The target is a DUF3343 domain-containing protein from Faecousia.

Target sequence: MSQICVTFRSITAAQNAARALERAGLPAQVLRTPRALQEQGCGYCVRAPAEPESIRQLLTAERIAFRRLYRRGADGAWQEAEP

Starting antibody Fv, numbered sequentially along each chain: VH: DVQLQESGPSLVKPSQTLSLTCSVTGDSISNRLWSWIRKFPGNRLEYMGYVLVKVPAFYNPSLKSRISITRDTSKNQYYLDLNSVTTEDTATYYCANVNLGYWGQGTLVTVSA VL: DIVLTQSPATLSVTPGNSVSLSCRASQSISNFLHWYQQKSHESPRLLIKAASTLQSGIPSRFSGSGSGTDFTLSINSVETEDFGMYFCQQVFTNNRTFGGGTKLEIK

Here is the predicted structure of the unmutated complex.
Amino acid sequence: MSQICVTFRSITAAQNAARALERAGLPAQVLRTPRALQEQGCGYCVRAPAEPESIRQLLTAERIAFRRLYRRGADGAWQEAEP
Amino acid sequence: DVQLQESGPSLVKPSQTLSLTCSVTGDSISNRLWSWIRKFPGNRLEYMGYVLVKVPAFYNPSLKSRISITRDTSKNQYYLDLNSVTTEDTATYYCANVNLGYWGQGTLVTVSA
Amino acid sequence: DIVLTQSPATLSVTPGNSVSLSCRASQSISNFLHWYQQKSHESPRLLIKAASTLQSGIPSRFSGSGSGTDFTLSINSVETEDFGMYFCQQVFTNNRTFGGGTKLEIK
């Protein structure tokens, strides 16, 4: 099972993204970014159970900018998802 | 005001392909997560899979090579194909967006010789 | 796959009494759990989203609690319209599996 984390600069941006994913019918949860993934200015993320490209397309359709998109592997390590 | 309606045959012979259509009104199917779920005799629900965007659909591993879920955005419809059916595939089939609570009325499909 | 175990399988209750229905997940699913009611010849009806969020149009006698692996649906003062099947569903993974259900019936 893959877990996806999308990082944002603010809690408001994360909340907007979560609402957009929920409107698509995708469960979404706003969390503090895991410490291993924290980068300057991006302390919040949105977790949702879908493929990275699906999340990217949904956020793009809603014109919602995000910083980075990570996938968690079976071993528990986070890796940045690329197109 | 969003409505989902399943359509297709109510009787399918073993070894054939079960094909169902979900027609959606009141909302576009684009960029929405659309699922197929079935309910067996005895009240067991099984999640079959979903389609969301252009990427390949997700399928329940127990159905792996037998299932296909596709969509046609110009018709605002999405589809289920289940190959090589047996009597164990007899169930009521639902189309749904589960997270938003949208469900079709369900259609009973009986697999019988 | 995440297995959801619902208990009891059948619960007999006299209207007016309160009940709790259990759903246990085989691994942590945070709060990614939905509760449904399904009456005979009807489609599932979403009652509770995300473990505890009561959906619009659902009577306030329904409530949900829990997080992680153990979840509870509570019905205060059961009414005759409440009898039927209750299912939990995890939406933590792509394979959004259902529990086996609890039948709520009149005693």
């Amino acid at each position: 099972m893959s877990q996806i984390c999308v990082t944002f600069r603010s809690i408001t941006a994360a909340q907007n993204a979560a609402r957009a994913l929920e409107r698509a019918g995708l469960p979404a949860q706003v969390l503090r970014t895991p410490r291993a993934l924290q980068e300057q200015g991006c302390g919040y993320c949105v977790r949702a159970p879908a493929e990275p490209e699906s999340i990217r397309q949904l956020l793009t359709a809603e014109r919602i900018a995000f910083r980075r998109l990570y996938r968690r592997g079976a071993d528990g390590a986070w890796q940045e998802a690329e197109p | 005001d969003v409505q989902l309606q399943e359509s297709g045959p109510s009787l399918v012979k073993p070894s054939q392909t079960l094909s169902l259509t979900c027609s959606v009104t009141g909302d576009s199917i684009s960029n929405r997560l659309w699922s197929w779920i079935r309910k067996f005799p005895g009240n067991r629900l099984e999640y079959m899979g979903y389609v969301l965007v252009k990427v390949p659909a997700f399928y329940n591993p127990s159905l792996k090579s037998r299932i296909s879920i596709t969509r046609d955005t110009s018709k605002n419809q999405y589809y289920l194909d289940l190959n090589s059916v047996t009597t164990e595939d007899t169930a009521t089939y639902y189309c749904a967006n589960v997270n938003l609570g949208y469900w079709g009325q369900g259609t009973l499909v009986t697999v019988s010789a | 796959d995440i297995v959801l175990t619902q208990s009891p399988a059948t619960l007999s209750v006299t209207p007016g009494n309160s009940v709790s229905l259990s759903c246990r997940a085989s691994q942590s699913i945070s709060n990614f759990l939905h509760w449904y009611q399904q009456k005979s010849h009807e489609s599932p009806r979403l009652l509770i989203k995300a473990a505890s969020t009561l959906q619009s149009g659902i009577p306030s006698r329904f409530s949900g609690s829990g997080s992680g692996t153990d979840f509870t649906l509570s019905i205060n003062s059961v009414e005759t319209e409440d009898f039927g099947m209750y299912f939990c569903q995890q939406v933590f993974t792509n394979n959004r599996t259902f529990g086996g259900g609890t039948k709520l019936e009149i005693k």

The structures and binding effects described here, however plausible, are computed predictions and have not been measured.

The first design combines heavy-chain L33I/L100G with light-chain T93Y, and the modelled interface deteriorates sharply. In the parent sequence, heavy-chain Leu33 in CDR-H1 forms a backbone hydrogen bond with target Ala24, Leu100 in CDR-H3 covers target Gly25, and light-chain Thr93 in CDR-L3 rests against target Met1. The variant yields no reliable binding mode, so its contacts cannot explain the loss.

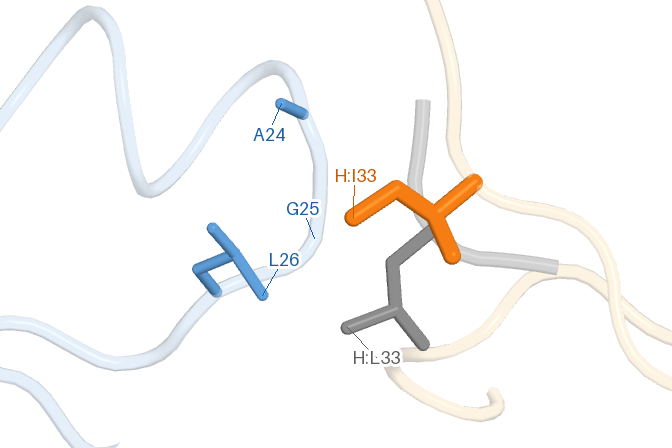
Heavy-chain L33I, with the old side chain in gray, the new one in orange, and target Ala24, Gly25 and Leu26 in blue. In every panel, a dashed line is a polar contact in that particular model; a bond that most other predictions lack is treated as absent in the text.

Heavy-chain R32N/V55L, also made from the starting sequence, has a strongly negative predicted effect. Arg32 in CDR-H1 originally lies against target Ala24, and Val55 in CDR-H2 against target Glu53 and Ser54. This variant cannot be placed on the target with confidence either, and neither change can be singled out.

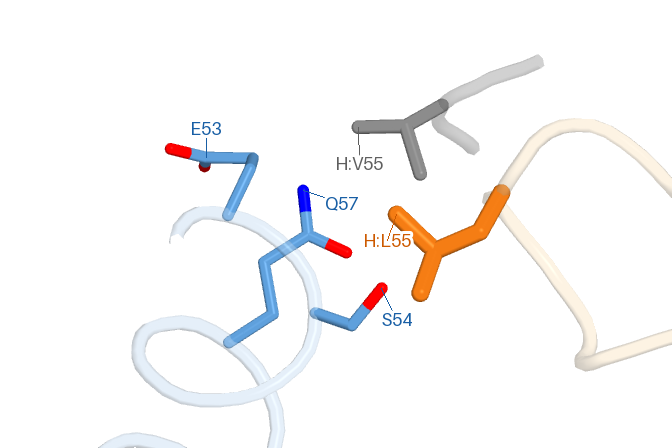
Heavy-chain V55L beside target Glu53, Ser54 and Gln57.

With heavy-chain N31G and light-chain S30D, the modelled interface improves. In CDR-L1, the hydrogen bond from Ser30 to target Gln29 gives way to a salt bridge between Asp30 and target Arg47, a charge pairing that may underlie the gain. Heavy-chain Gly31 only grazes target Leu58, where the asparagine had packed. Heavy-chain Leu33 gains contact with target Gly25 and Leu26, while heavy-chain Leu52 trades target Ser54 for Leu26. Both changes enter the parent sequence.

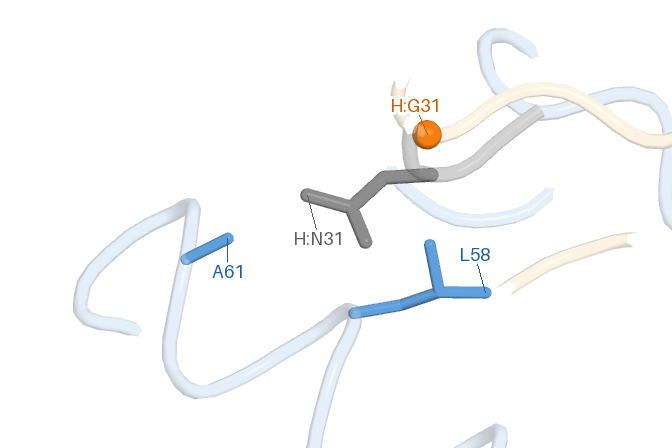
Heavy-chain N31G with target Leu58 and Ala61.

Heavy-chain N99Y underperforms badly in silico. Like the asparagine, this CDR-H3 tyrosine hydrogen-bonds to target Glu22 and contacts Gly25 and Pro27, and it adds packing against Glu22 and Leu26. However, light-chain framework Lys49 loses its salt bridge to target Glu22, and heavy-chain Leu33 leaves target Gly25. The ring probably crowds its neighbours, costing more than it contributes.

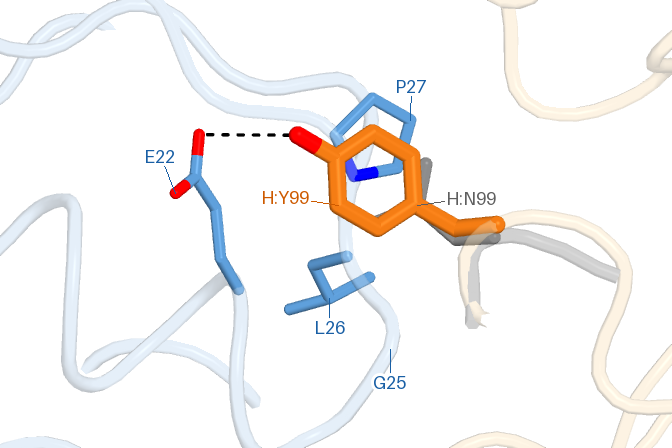
Heavy-chain N99Y among target Glu22, Gly25, Leu26 and Pro27.

For light-chain F32G/T93A/N94D, the predicted effect is strongly negative. Glycine removes the CDR-L1 ring that spans target Pro27, Gln29 and Arg47, while position 93 remains marginal. Asp94 still bonds to target Ser2, but replaces the Asn94 hydrogen bond to target Glu51 with a nearby like charge. Lost aromatic packing is a plausible cause, although it is not tested alone.

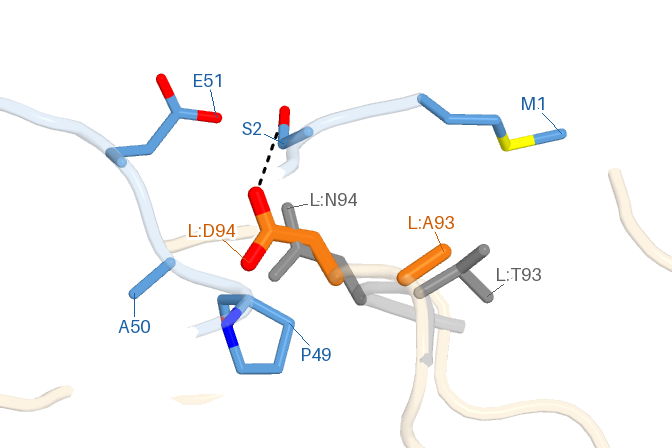
Light-chain T93A/N94D near target Met1, Ser2, Pro49, Ala50 and Glu51.

A design carrying heavy-chain K54R and light-chain N31H/T93L underperforms the parent sequence in silico. The backbone hydrogen bond from heavy-chain position 54 to target Gln57 fades to a glancing contact, and both light-chain positions stay peripheral. Light-chain Asn94 also loses its bond to target Glu51, so the design appears to surrender polar contacts without compensation.

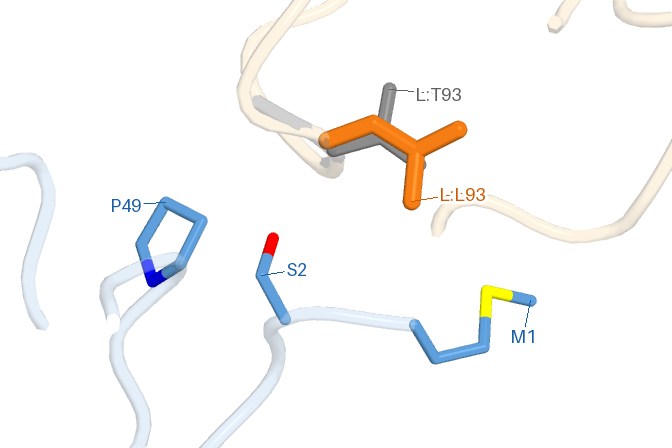
Light-chain T93L with target Met1, Ser2 and Pro49.

Light-chain N31I/F32H/N94I makes the modelled interface deteriorate markedly. Ile31 has no stable partner, and His32 hydrogen-bonds to target Gln29 but lacks the phenylalanine's contacts with Pro27 and Arg47. Ile94 exchanges hydrogen bonds for packing against target Met1 and Pro49 to Glu51. Heavy-chain Tyr50 gains bonds to target Glu51 and Ser54, but these apparently cannot offset the losses, which include heavy-chain packing at target Gly25 and Leu26.

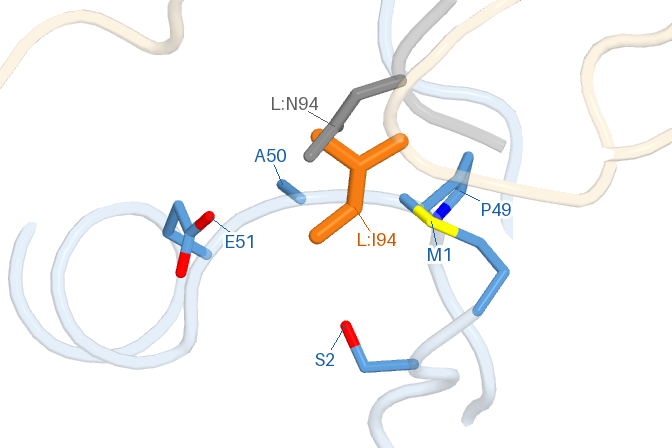
Light-chain N94I beside target Met1, Ser2, Pro49, Ala50 and Glu51.

The single light-chain change N94E has a positive predicted effect and is carried forward. Glu94 gives up the asparagine's hydrogen bonds to target Ser2 and Glu51, settles against Ala50 and brings its negative charge close to Glu51. Heavy-chain Leu33 and Leu52 also lose contact with target Leu26. These contacts do not explain the improvement.

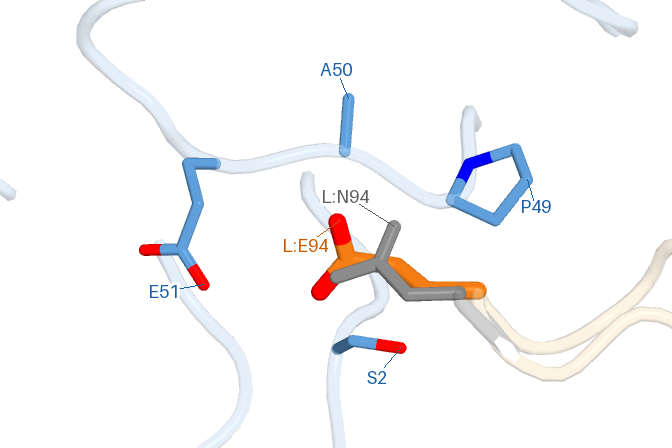
Light-chain N94E with target Ser2, Pro49, Ala50 and Glu51.

On introducing heavy-chain L100D, the modelled interface deteriorates severely. Leucine lies over target Gly25, whereas aspartate merely brushes Glu22. Heavy-chain Leu52 and Val53 also lose packing along the target helix bearing Ser54, Gln57 and Leu58. A carboxylate is probably ill suited to covering a glycine near an acidic residue.

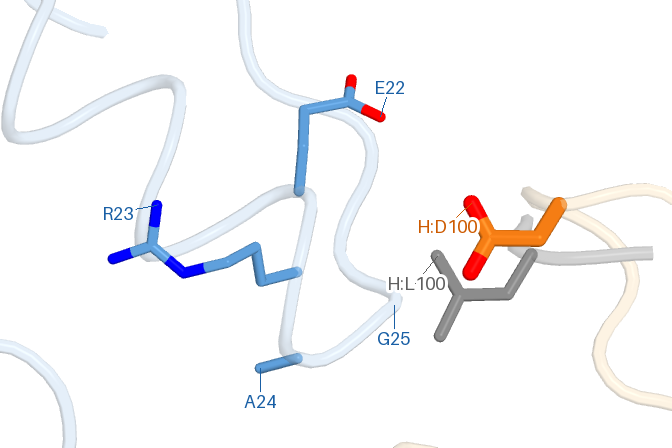
Heavy-chain L100D near target Glu22, Arg23, Ala24 and Gly25.

Light-chain D30S/E94D underperforms by a wide margin in silico. Ser30 returns to target Gln29 at the expense of the Arg47 salt bridge, and the shorter Asp94 stays near target Glu51 without packing against Ala50. Contacts from light-chain Phe32 to target Arg47, light-chain Phe92 to target Gln3 and heavy-chain Lys54 to target Gln57 are also lost. Either change could be responsible.

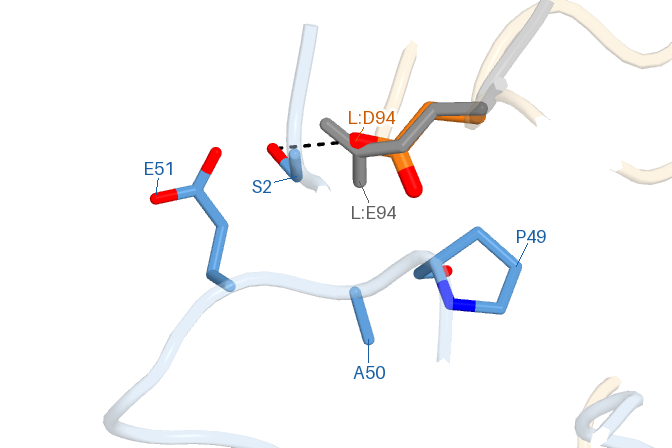
Light-chain E94D alongside target Ser2, Pro49, Ala50 and Glu51.

The predicted effect of heavy-chain N99R is strongly negative. Arginine turns the hydrogen bond with target Glu22 into a salt bridge and retains packing against Gly25 and Pro27, so the contacts alone offer no explanation. Together with the tyrosine result, this suggests a site that prefers a compact side chain.

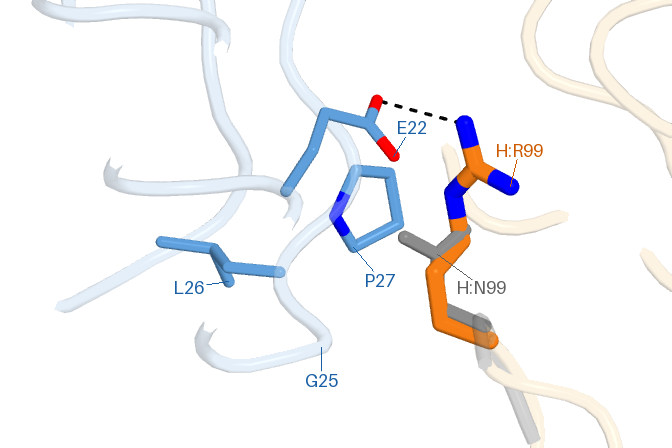
Heavy-chain N99R with target Glu22, Gly25, Leu26 and Pro27.

Pairing heavy-chain N97G with light-chain V91W leaves the modelled interface about as favorable as before, and the parent sequence is retained. Gly97 drops faint contacts with target Ala24 and Gly25. Trp91 meets target Pro27 as valine does, while light-chain Phe32 loses that contact, so the added bulk may simply redistribute packing.

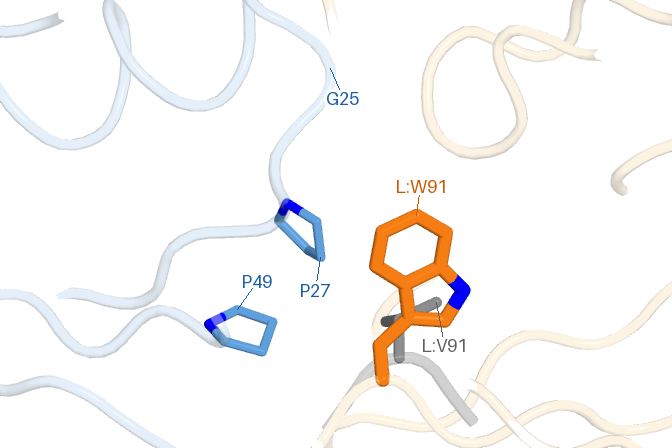
Light-chain V91W beside target Gly25, Pro27 and Pro49.

Heavy-chain R32K/V53L performs on a par with the parent sequence in silico and is not adopted. Lys32 stays against target Ala24 but lacks the arginine's hydrogen bond to the Arg23 backbone. Leu53 covers target Ser54, Gln57 and Leu58 just as valine does, although heavy-chain Lys54 loses its bond to Gln57. This helical surface seems to accept either aliphatic residue.

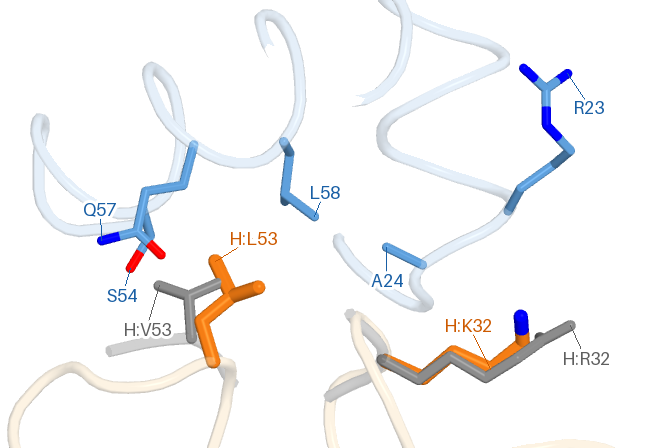
Heavy-chain R32K/V53L with target Arg23, Ala24, Ser54, Gln57 and Leu58.

Heavy-chain R32K/V98S combined with light-chain Q55N outperforms the parent sequence in silico and replaces it. Here Lys32 preserves both the bond to the target Arg23 backbone and the packing against Ala24. Neither of the other positions engages the target steadily, before or after. Heavy-chain Asn97 gains a hydrogen bond to the target Ala24 backbone, and heavy-chain Leu33 regains target Leu26. An indirect adjustment of the loops is plausible, but no single change can be credited.

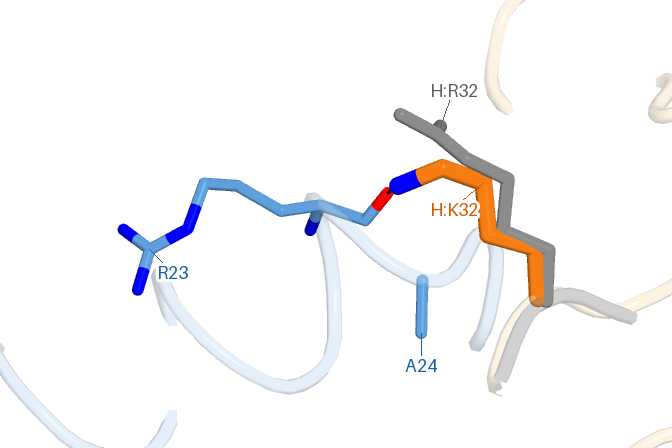
Heavy-chain R32K next to target Arg23 and Ala24.

With light-chain D30S/F32L, the modelled interface deteriorates substantially. Ser30 again bonds to target Gln29 in place of the Arg47 salt bridge, and Leu32 only skims Gln29 and Arg47, against which phenylalanine packs. Heavy-chain Leu33 also loses target Gly25. Both changes loosen contact with target Arg47, which may account for the result.

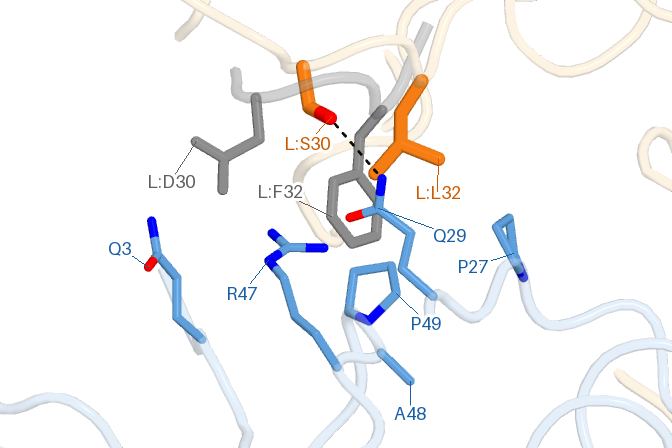
Light-chain D30S/F32L with target residues including Pro27, Gln29 and Arg47.

The heavy-chain reversion G31N has an essentially neutral predicted effect and is not kept. Asparagine restores packing against target Leu58, which glycine scarcely reaches. This tolerance suggests that light-chain S30D supplies the earlier gain it shares with heavy-chain N31G, although the surrounding sequence now differs.

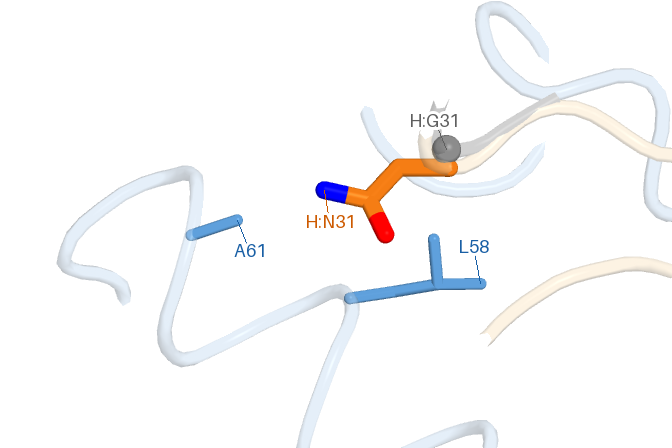
Heavy-chain G31N near target Leu58 and Ala61.

The best design overall carries heavy-chain N31G/R32K/V98S and light-chain S30D/Q55N/N94E. It far outperforms the starting antibody in silico, and its interface is predicted with confidence.

Final sequence: VH: DVQLQESGPSLVKPSQTLSLTCSVTGDSISGKLWSWIRKFPGNRLEYMGYVLVKVPAFYNPSLKSRISITRDTSKNQYYLDLNSVTTEDTATYYCANSNLGYWGQGTLVTVSA VL: DIVLTQSPATLSVTPGNSVSLSCRASQSIDNFLHWYQQKSHESPRLLIKAASTLNSGIPSRFSGSGSGTDFTLSINSVETEDFGMYFCQQVFTENRTFGGGTKLEIK

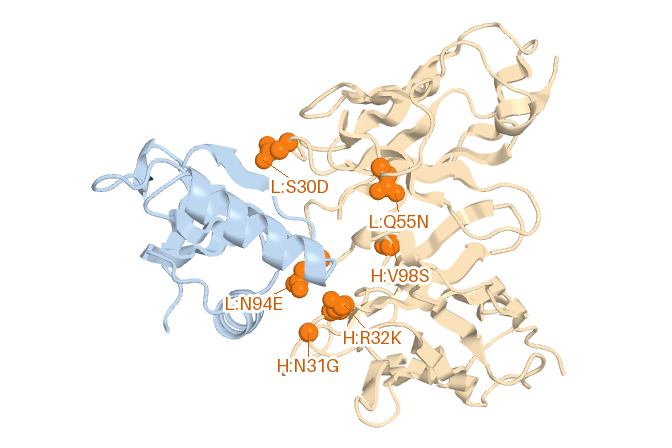
The final complex, with the target in pale blue, the binder in pale orange and side chains that differ from the start as orange spheres.

The predictions favor a binder that fits closely over target Glu22 to Pro27. On the heavy chain, this means lysine or arginine at 32, leucines at 33 and 100, and a compact asparagine at 99, with light-chain Lys49 pairing with target Glu22. Aliphatic heavy-chain residues at 52, 53 and 55 cover the target helix from Glu53 to Leu58. On the light chain, the models favor acidic Asp30 and aromatic Phe32 against target Arg47, and glutamate at 94 despite nearby target Glu51, while Phe92 and Arg96 hydrogen-bond to target Gln3 and Pro49, respectively. Heavy-chain position 31 and light-chain position 91 appear tolerant.

The clearest changes to avoid are tyrosine or arginine at heavy-chain 99 and aspartate at heavy-chain 100. Replacing light-chain Asp30 or Phe32 is also consistently disfavored in the predictions, though that evidence comes only from combined changes.